# An antibody against the methionine loop of a Halobacteriales death domain-containing protein

The residue that catches the eye in this site is a methionine, which follows a tryptophan, an asparagine and a run of glycines in one loop. Around it lie strands bearing tyrosines and prolines, with acidic side chains at the rim. The target is a death domain-containing protein from Halobacteriales, possibly just one domain of it, and the binder is an antibody Fv. All structures and binding effects here are computed rather than measured, and may be mistaken.

Target: METLDLPTSETVTPEDVFHYEEYPYRFRPSDDPDVAFVLSPLYWNGGGMDVPVPSREAFVSEWSDRSRGVLSDSEWEAWVADAREDDRYDDAEIDAIAVELGLDDPGPVERVKRKLGL

Starting Fv: VH: EVQLLESGGGLVQPGGSLRLSCAASGFTDENYFTSWVRQAPGKGLEWVSAIAGSGGRTYYADSVKGRFTISRDNSKNTLYLQMNSLRAEDTAVYYCAKFNNKHDYWGQGTLVTVSS VL: DIQMTQSPSSLSASVGDRVTITCRASQSILGYLNWYQQKPGKAPKLLIYAVYFLSSGVPSRFSGSGSGTDFTLTISSLQPEDFATYYCQQFGFNGRMTFGQGTKVEIK

Backbone model:
Amino acid sequence: METLDLPTSETVTPEDVFHYEEYPYRFRPSDDPDVAFVLSPLYWNGGGMDVPVPSREAFVSEWSDRSRGVLSDSEWEAWVADAREDDRYDDAEIDAIAVELGLDDPGPVERVKRKLGL
Amino acid sequence: EVQLLESGGGLVQPGGSLRLSCAASGFTDENYFTSWVRQAPGKGLEWVSAIAGSGGRTYYADSVKGRFTISRDNSKNTLYLQMNSLRAEDTAVYYCAKFNNKHDYWGQGTLVTVSS
Amino acid sequence: DIQMTQSPSSLSASVGDRVTITCRASQSILGYLNWYQQKPGKAPKLLIYAVYFLSSGVPSRFSGSGSGTDFTLTISSLQPEDFATYYCQQFGFNGRMTFGQGTKVEIK
């Protein structure tokens, strides 16, 4: 599987990030014959778990308004801002996610580095 | 053969401390999410704490945060739970568990009793 | 923490009955949902992982379904060895886990 069609009618590759269940995810193909594909959260230091999906029908059935699909950079910036106020996450994790998304919203360490000219 | 064996349970007074250990053997992979789960007598399962990934990121249930510390010693394949400021409601059988996407392994449990 | 509420808390059933246990999360789950079986004096045993998938050695009479906040474990034809307590458990991307309070399945 080289692409995944989201219920939003958007098509993503394994390198594309999309908003699923209020969080940034990628998909990857699976070698398991019982698994259609795997959803991988953007979790920089390995705290989350991949979600195996048994079929496209299950994926479509589970899709809800908590999942928005492909977001613009400005929409991802808004997500990051909201996530920093969410006590489920710490700032280091959100910093790593923002870097992975390619956003100009540096974390505390990077803000200190920029202030010092490093 | 994969095995988990808990130890360190016992009787302790409120406000006291205990350190639980979980010896792991037969594992060939470091990609497990390793957890402490407790069960008070006659009650359901309650997740307590976990340590995950190669970075060793730790997680705590709200009921134990600030009082309990999970750690591991990879050279001994051993998981620890340092329990401080123990309360009567911490009385339970404590299970060590390791799991990933599709497998789980549990020890037999160790009893912690917090009583005057 | 996310709360997981199981229904019913207990039920009585006969061998051969179809049994359905539900699990509701207090908010949408950002990981996967597992089901465990526990018999008295024993550690829990994984039945179903990631909502749908049977663990190794689990009979096909067990099945899981659901999404978002609502999940179901079904036993299509209850067997004598299925009298036990069943727990749902969420396992999220943030590394935090919660169990439902359990559903005891007893012989009628």

Numbering runs sequentially along each chain, and binder residues are called heavy or light. At the start, light Y32 and light F91 lie against that methionine, target M49, while CDR-L2 covers target P52 and P54. This design is the current lead until a mutant displaces it.

## CDR-L1 and CDR-L3

Light Y32K replaces a tyrosine that rests on target M49 and V51. With this swap, the predicted interaction is essentially undisturbed, and the current lead stays. The lysine keeps V51, gives up M49 and hydrogen-bonds to target Y25, so the new polar contact may offset the lost packing.

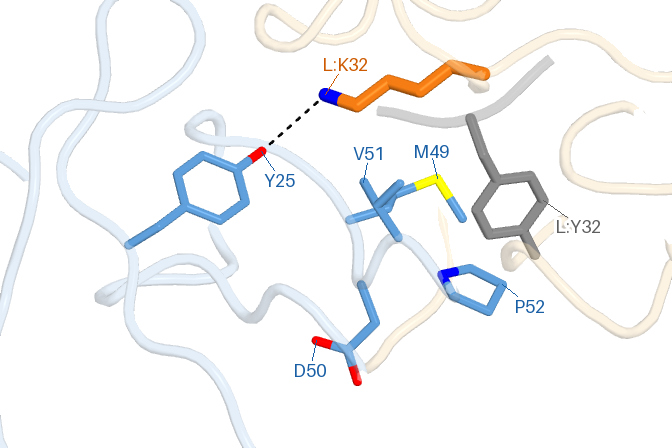
Light Y32K beside target Y25, M49 and V51, with the old side chain gray, the new one orange and target residues blue. In every panel, a dashed line is a polar contact in that particular model; the discussion ignores those that don't recur across predictions.

Light G92Y puts a ring where glycine makes no steady contact. The model says this greatly strengthens the interface, and the mutant becomes the current lead. The tyrosine lies against target W44, probably burying aromatic surface that glycine cannot reach. Light Y32 also gains a hydrogen bond to target Y25, and the light G68 backbone one to target E62, though light F93 leaves target P41.

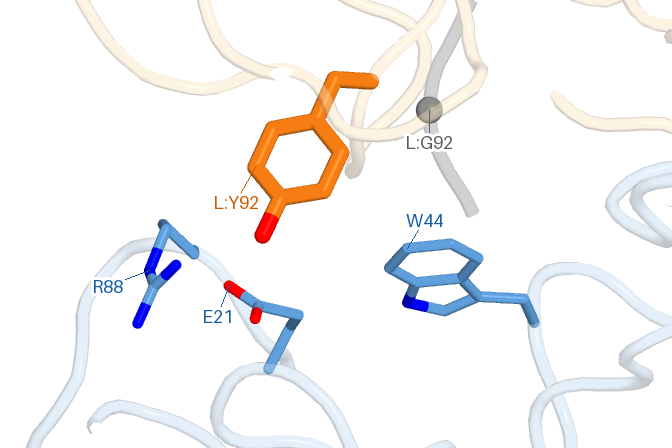
Light G92Y with target E21, W44 and R88.

Light L30F enlarges a leucine that leans on target E21. Predicted affinity falls sharply, so the leucine stays. The phenylalanine touches both E21 and target R66, and heavy K102 pairs with target D32, but the bond from light G68 to target E62 goes. I suspect the rigid ring is too bulky to let this edge of the light chain settle.

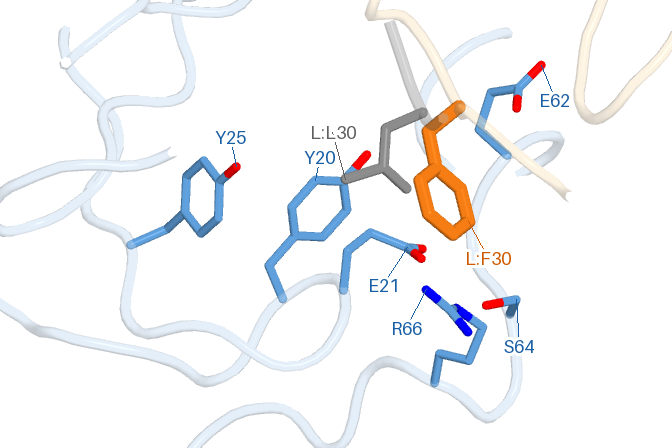
Light L30F among target Y20, E21, E62 and R66.

## CDR-H3 and CDR-H2

Heavy N100Y changes an asparagine that only grazes target G48. This mutant is one to drop, with much weaker predicted binding. The tyrosine does pack against G48, and light L30 reaches target Y20, but light Y32 loses both its packing on target M49 and its hydrogen bond to that residue's backbone. A large ring here seems to disturb how the neighbouring loop is held.

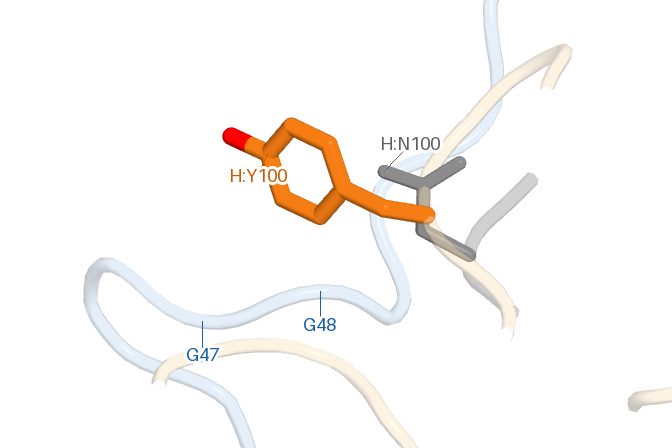
Heavy N100Y near target G47 and G48, with the old binder laid onto the new pose.

Heavy A52K lengthens an alanine that sits against target N45. With the lysine present, the modelled hold stays about the same, and the swap is not carried forward. The pose shifts: the lysine, heavy N31 and heavy F33 meet target W44, and heavy S54 bonds to target Y43. The lysine also forms a salt bridge with target E93, but heavy R57 loses its own, which looks more like an exchange than a gain.

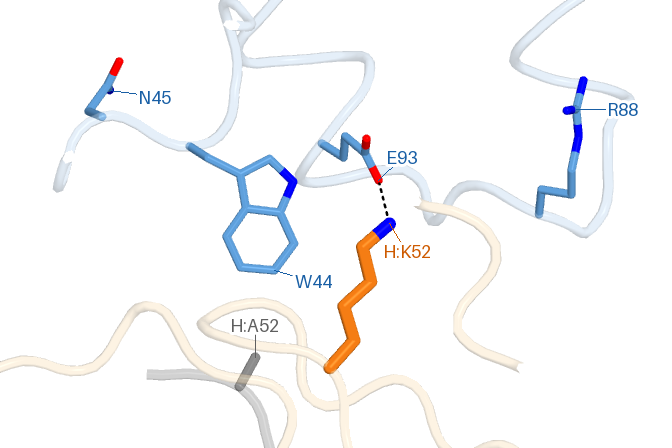
Heavy A52K with target W44, N45, R88 and E93.

Heavy N101V removes an asparagine that hydrogen-bonds to the backbone of target D50. Owing to this swap, the predicted interaction is reinforced, and the mutant is now the current lead. The valine packs against target M49, while its backbone bonds to that of target G48. A compact hydrophobe plausibly suits the methionine, and glycine leaves the main chain easy to approach. Further off, light L30 picks up target Y20, light Y92 bonds to target R66, and heavy R57 trades its salt bridge with target E93 for a bond to the target Y89 backbone.

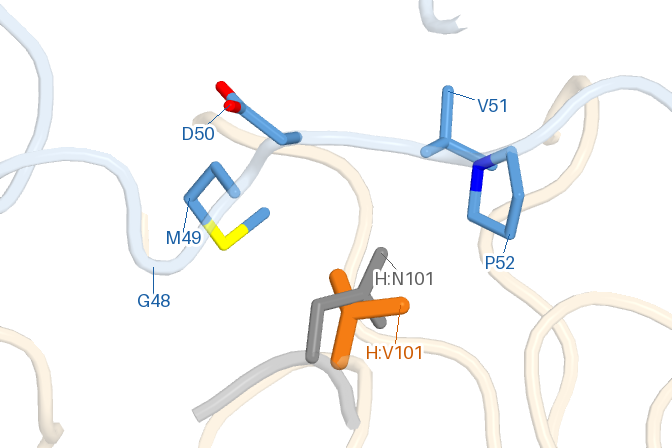
Heavy N101V alongside target G48, M49 and D50.

## The light-chain flank

Light L30Y alters the leucine that now touches target Y20 and E21. The model has the interface weakening badly, and the current lead is unchanged. No reliable pose emerges, so there are no new contacts to read. Since phenylalanine also fares poorly here, the likeliest reading is that an aromatic ring does not fit.

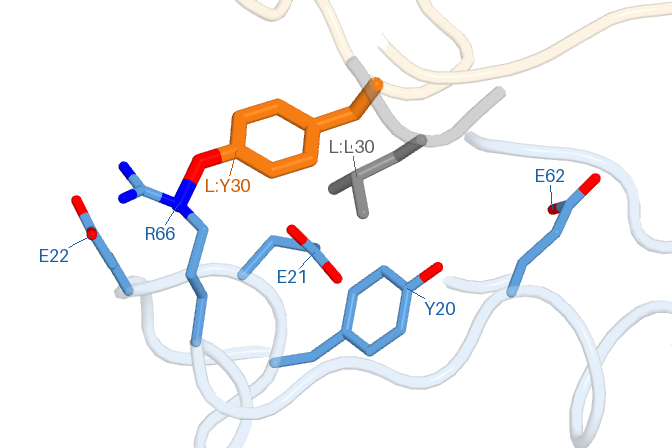
Light L30Y with target Y20, E21, E62 and R66.

Light Y52T shortens the CDR-L2 tyrosine lying on target P54. Modified this way, the binder loses much of its predicted affinity, and the tyrosine is kept. The model cannot place the mutant with confidence. Aromatic faces stack well on proline rings, and threonine is probably too short to supply that contact.

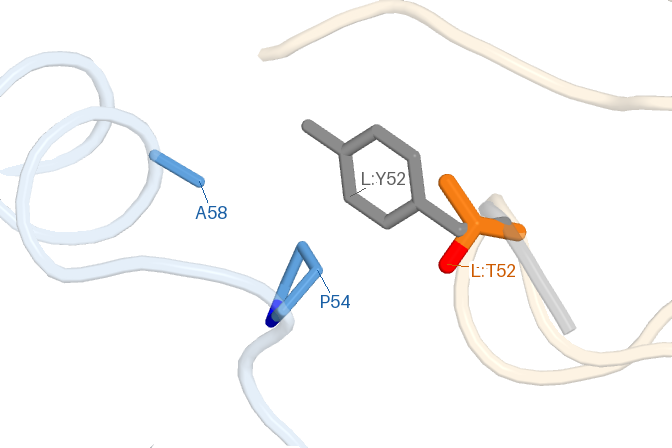
Light Y52T by target P54 and A58, with the mutant laid onto the earlier design's pose.

## Around the tryptophan and the glycine loop

Heavy N100D puts a charge on the asparagine, which in the current lead packs against target G48. The mutant is set aside, as it is predicted to bind far worse. The aspartate finds no steady partner and the pose shifts. Heavy F33 and G53 leave target N45 and heavy R57 leaves target D87, although heavy K102 pairs with target D32. A carboxylate may be costly to bury against so acidic a target; with the tyrosine result, that suggests this position prefers something small and neutral.

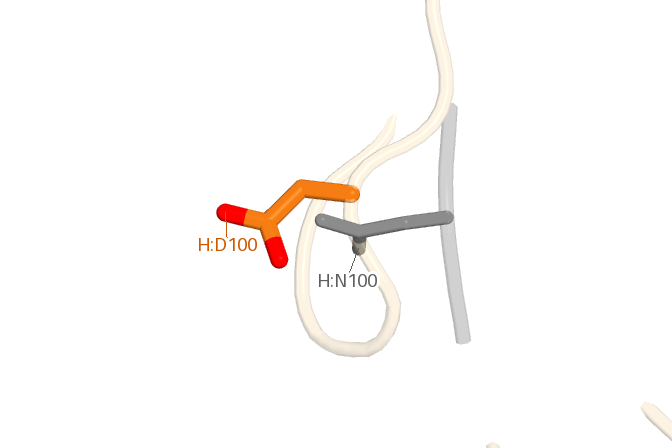
Heavy N100D, with the old binder laid onto the new pose and no target residue close enough to draw.

Light Y32R replaces a tyrosine that by now hydrogen-bonds to target Y25 and the M49 backbone, besides packing on target M49 and V51. With arginine in place, the hold is expected to loosen greatly, so the current lead stands. Arginine keeps Y25 and V51 but not M49, and the pose moves, with heavy-chain contacts to target N45 and G48 giving way to others on W44 and P52. Lysine makes similar contacts without penalty, but in the starting design, where the tyrosine lacks those hydrogen bonds and there is presumably less to lose.

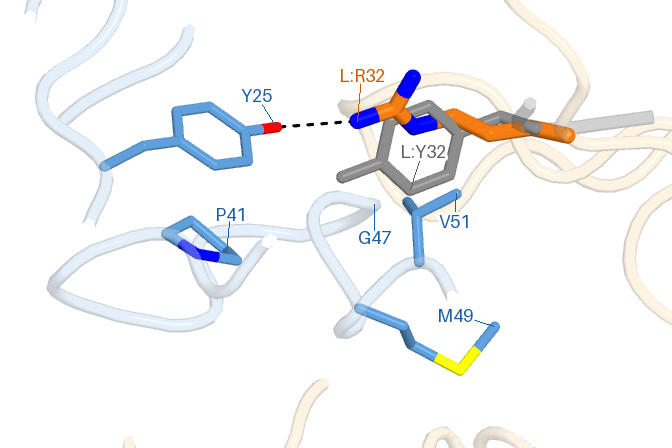
Light Y32R with target Y25, M49 and V51.

Light F93K exchanges a phenylalanine that now rests on target W44. Because of this swap, the predicted interaction is severely undermined, and the lysine is not kept. There is no trustworthy pose to inspect. My inference is that a charged group sits poorly among the largely hydrophobic side chains this position faces.

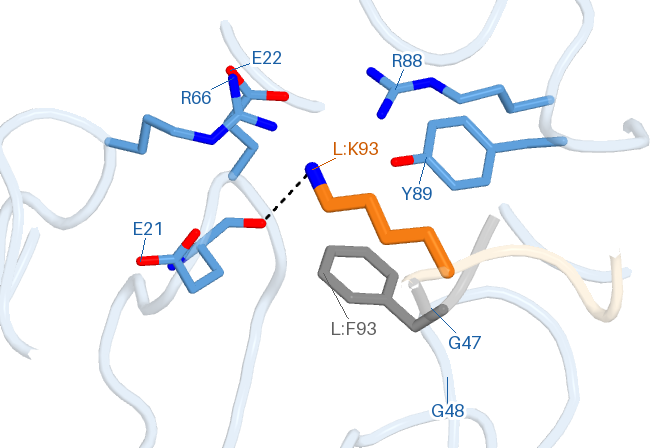
Light F93K with target E21, E22, R88 and Y89.

Heavy Y32L changes a CDR-H1 tyrosine that only brushes target N45. The model says the interface remains about as strong, and the current lead keeps its place. The leucine makes no steady contact, while light F53 gains target D34 and heavy R57 loses its bond to target Y89. This position appears too peripheral for the swap to matter much.

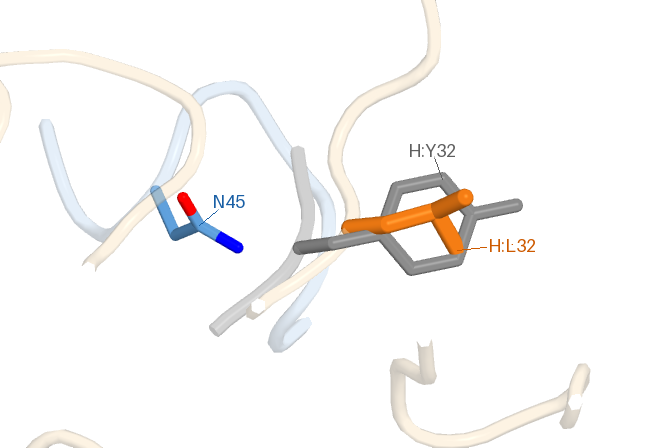
Heavy Y32L near target N45.

Heavy F33S strips the ring from the next residue along, which packs against target N45 and M49. The binder's computed affinity drops steeply, and the phenylalanine stays. No convincing pose is found. A small polar serine would probably leave the heavy-chain side of the methionine uncovered.

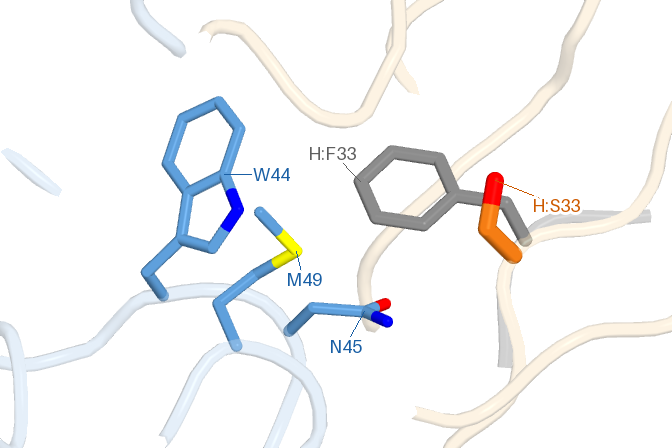
Heavy F33S with target W44, N45 and M49, the mutant laid onto the earlier design's pose.

## The light-chain face of the methionine

Light F93L puts leucine in place of the phenylalanine on target W44. This mutant is a keeper, predicted to bind better, and becomes the current lead. The leucine retains W44 and also meets target Y23, Y25, P41 and M49, though light Y92 loses its bond to target R66. Still hydrophobic, unlike lysine, but smaller than the ring, it seems able to settle deeper into the pocket these residues line.

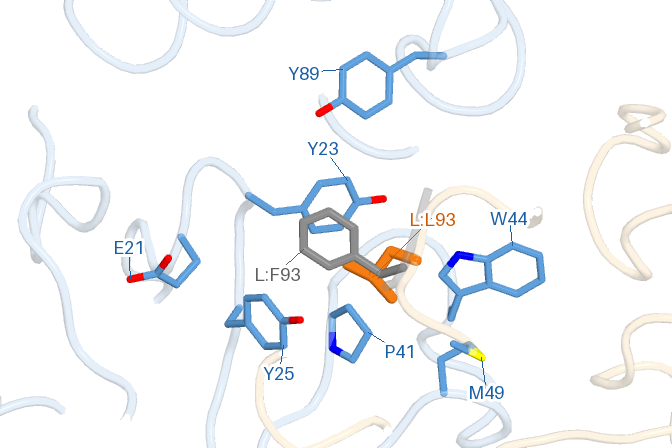
Light F93L among target Y23, Y25, P41, W44 and M49.

Light F91W enlarges a phenylalanine that lies on target M49. With tryptophan there, the predicted hold loosens markedly, and the swap is discarded. The indole still touches M49, but heavy N100 and V101 lose their contacts with target G48, and light L93 loses target P41. The extra bulk likely props apart surfaces that otherwise close around the loop.

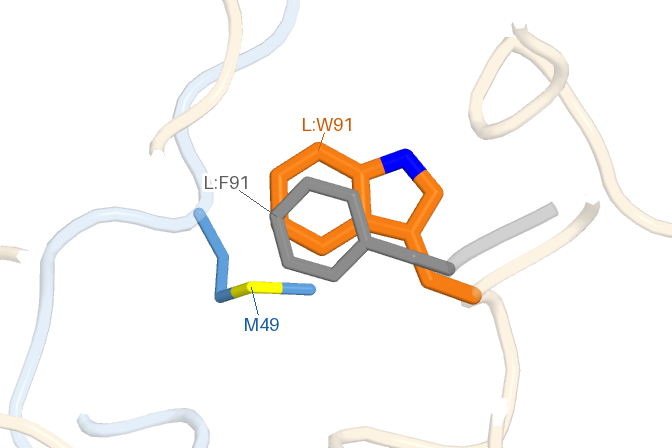
Light F91W against target M49.

Light Y32H offers a smaller ring in place of the tyrosine that packs on target M49 and V51 and bonds to target Y25 and the M49 backbone. As a result, the modelled interaction is much weaker, and the current lead remains. Histidine keeps only V51, and light F91 also comes off M49. It is probably too short to reach the hydroxyl's partners, and like arginine it fails to cover the methionine.

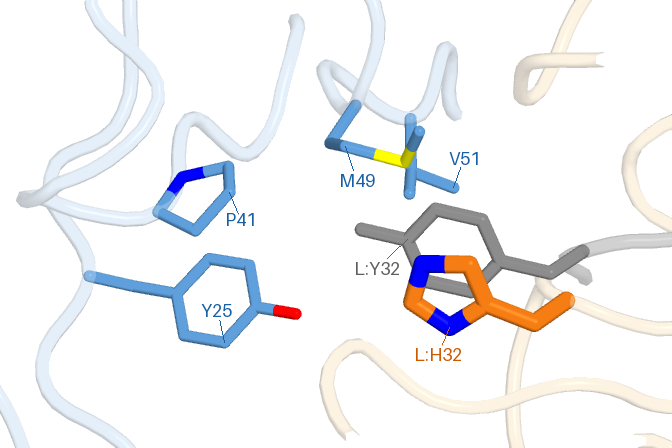
Light Y32H with target Y25, M49 and V51.

## The assembled interface

The best design carries light G92Y, heavy N101V and light F93L. It is predicted to bind far better than the starting Fv, with a confidently modelled interface.

Final Fv: VH: EVQLLESGGGLVQPGGSLRLSCAASGFTDENYFTSWVRQAPGKGLEWVSAIAGSGGRTYYADSVKGRFTISRDNSKNTLYLQMNSLRAEDTAVYYCAKFNVKHDYWGQGTLVTVSS VL: DIQMTQSPSSLSASVGDRVTITCRASQSILGYLNWYQQKPGKAPKLLIYAVYFLSSGVPSRFSGSGSGTDFTLTISSLQPEDFATYYCQQFYLNGRMTFGQGTKVEIK

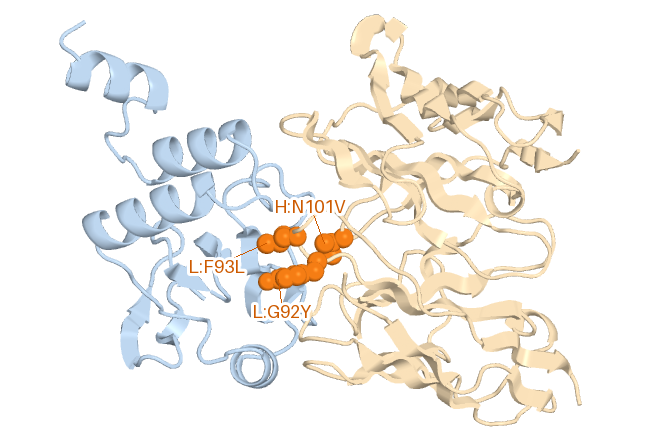
The final complex, with the target pale blue, the binder pale orange and side chains that differ from the start as orange spheres.

## What this target wants

The predictions favor enclosing target M49 in snug, uncharged side chains: phenylalanine at heavy 33 and light 91, valine at heavy 101, leucine at light 93 and tyrosine at light 32. That leucine also fills the pocket beside target Y23, Y25, P41 and W44. Polar anchoring comes from the light 32 tyrosine, bonded to target Y25 and the M49 backbone, and from the heavy 101 main chain, bonded to target G48.

Around this core, they favor asparagine at heavy 100, leucine at light 30, and aromatic light Y52 and F53 over the target's prolines. Tyrosine is preferred to glycine at light 92, although it has no steady contact in the final model, so its role there is uncertain.

The things to avoid are extra bulk at light 30, light 91 or heavy 100, small polar replacements at heavy 33 or light 52, and charge at light 93 or heavy 100. Arginine and histidine are also poor substitutes at light 32 once the tyrosine's hydrogen bonds have formed. Although the target is acidic, none of the added positive charges improves predicted binding; the gains come with side chains that fit around the methionine and tryptophan.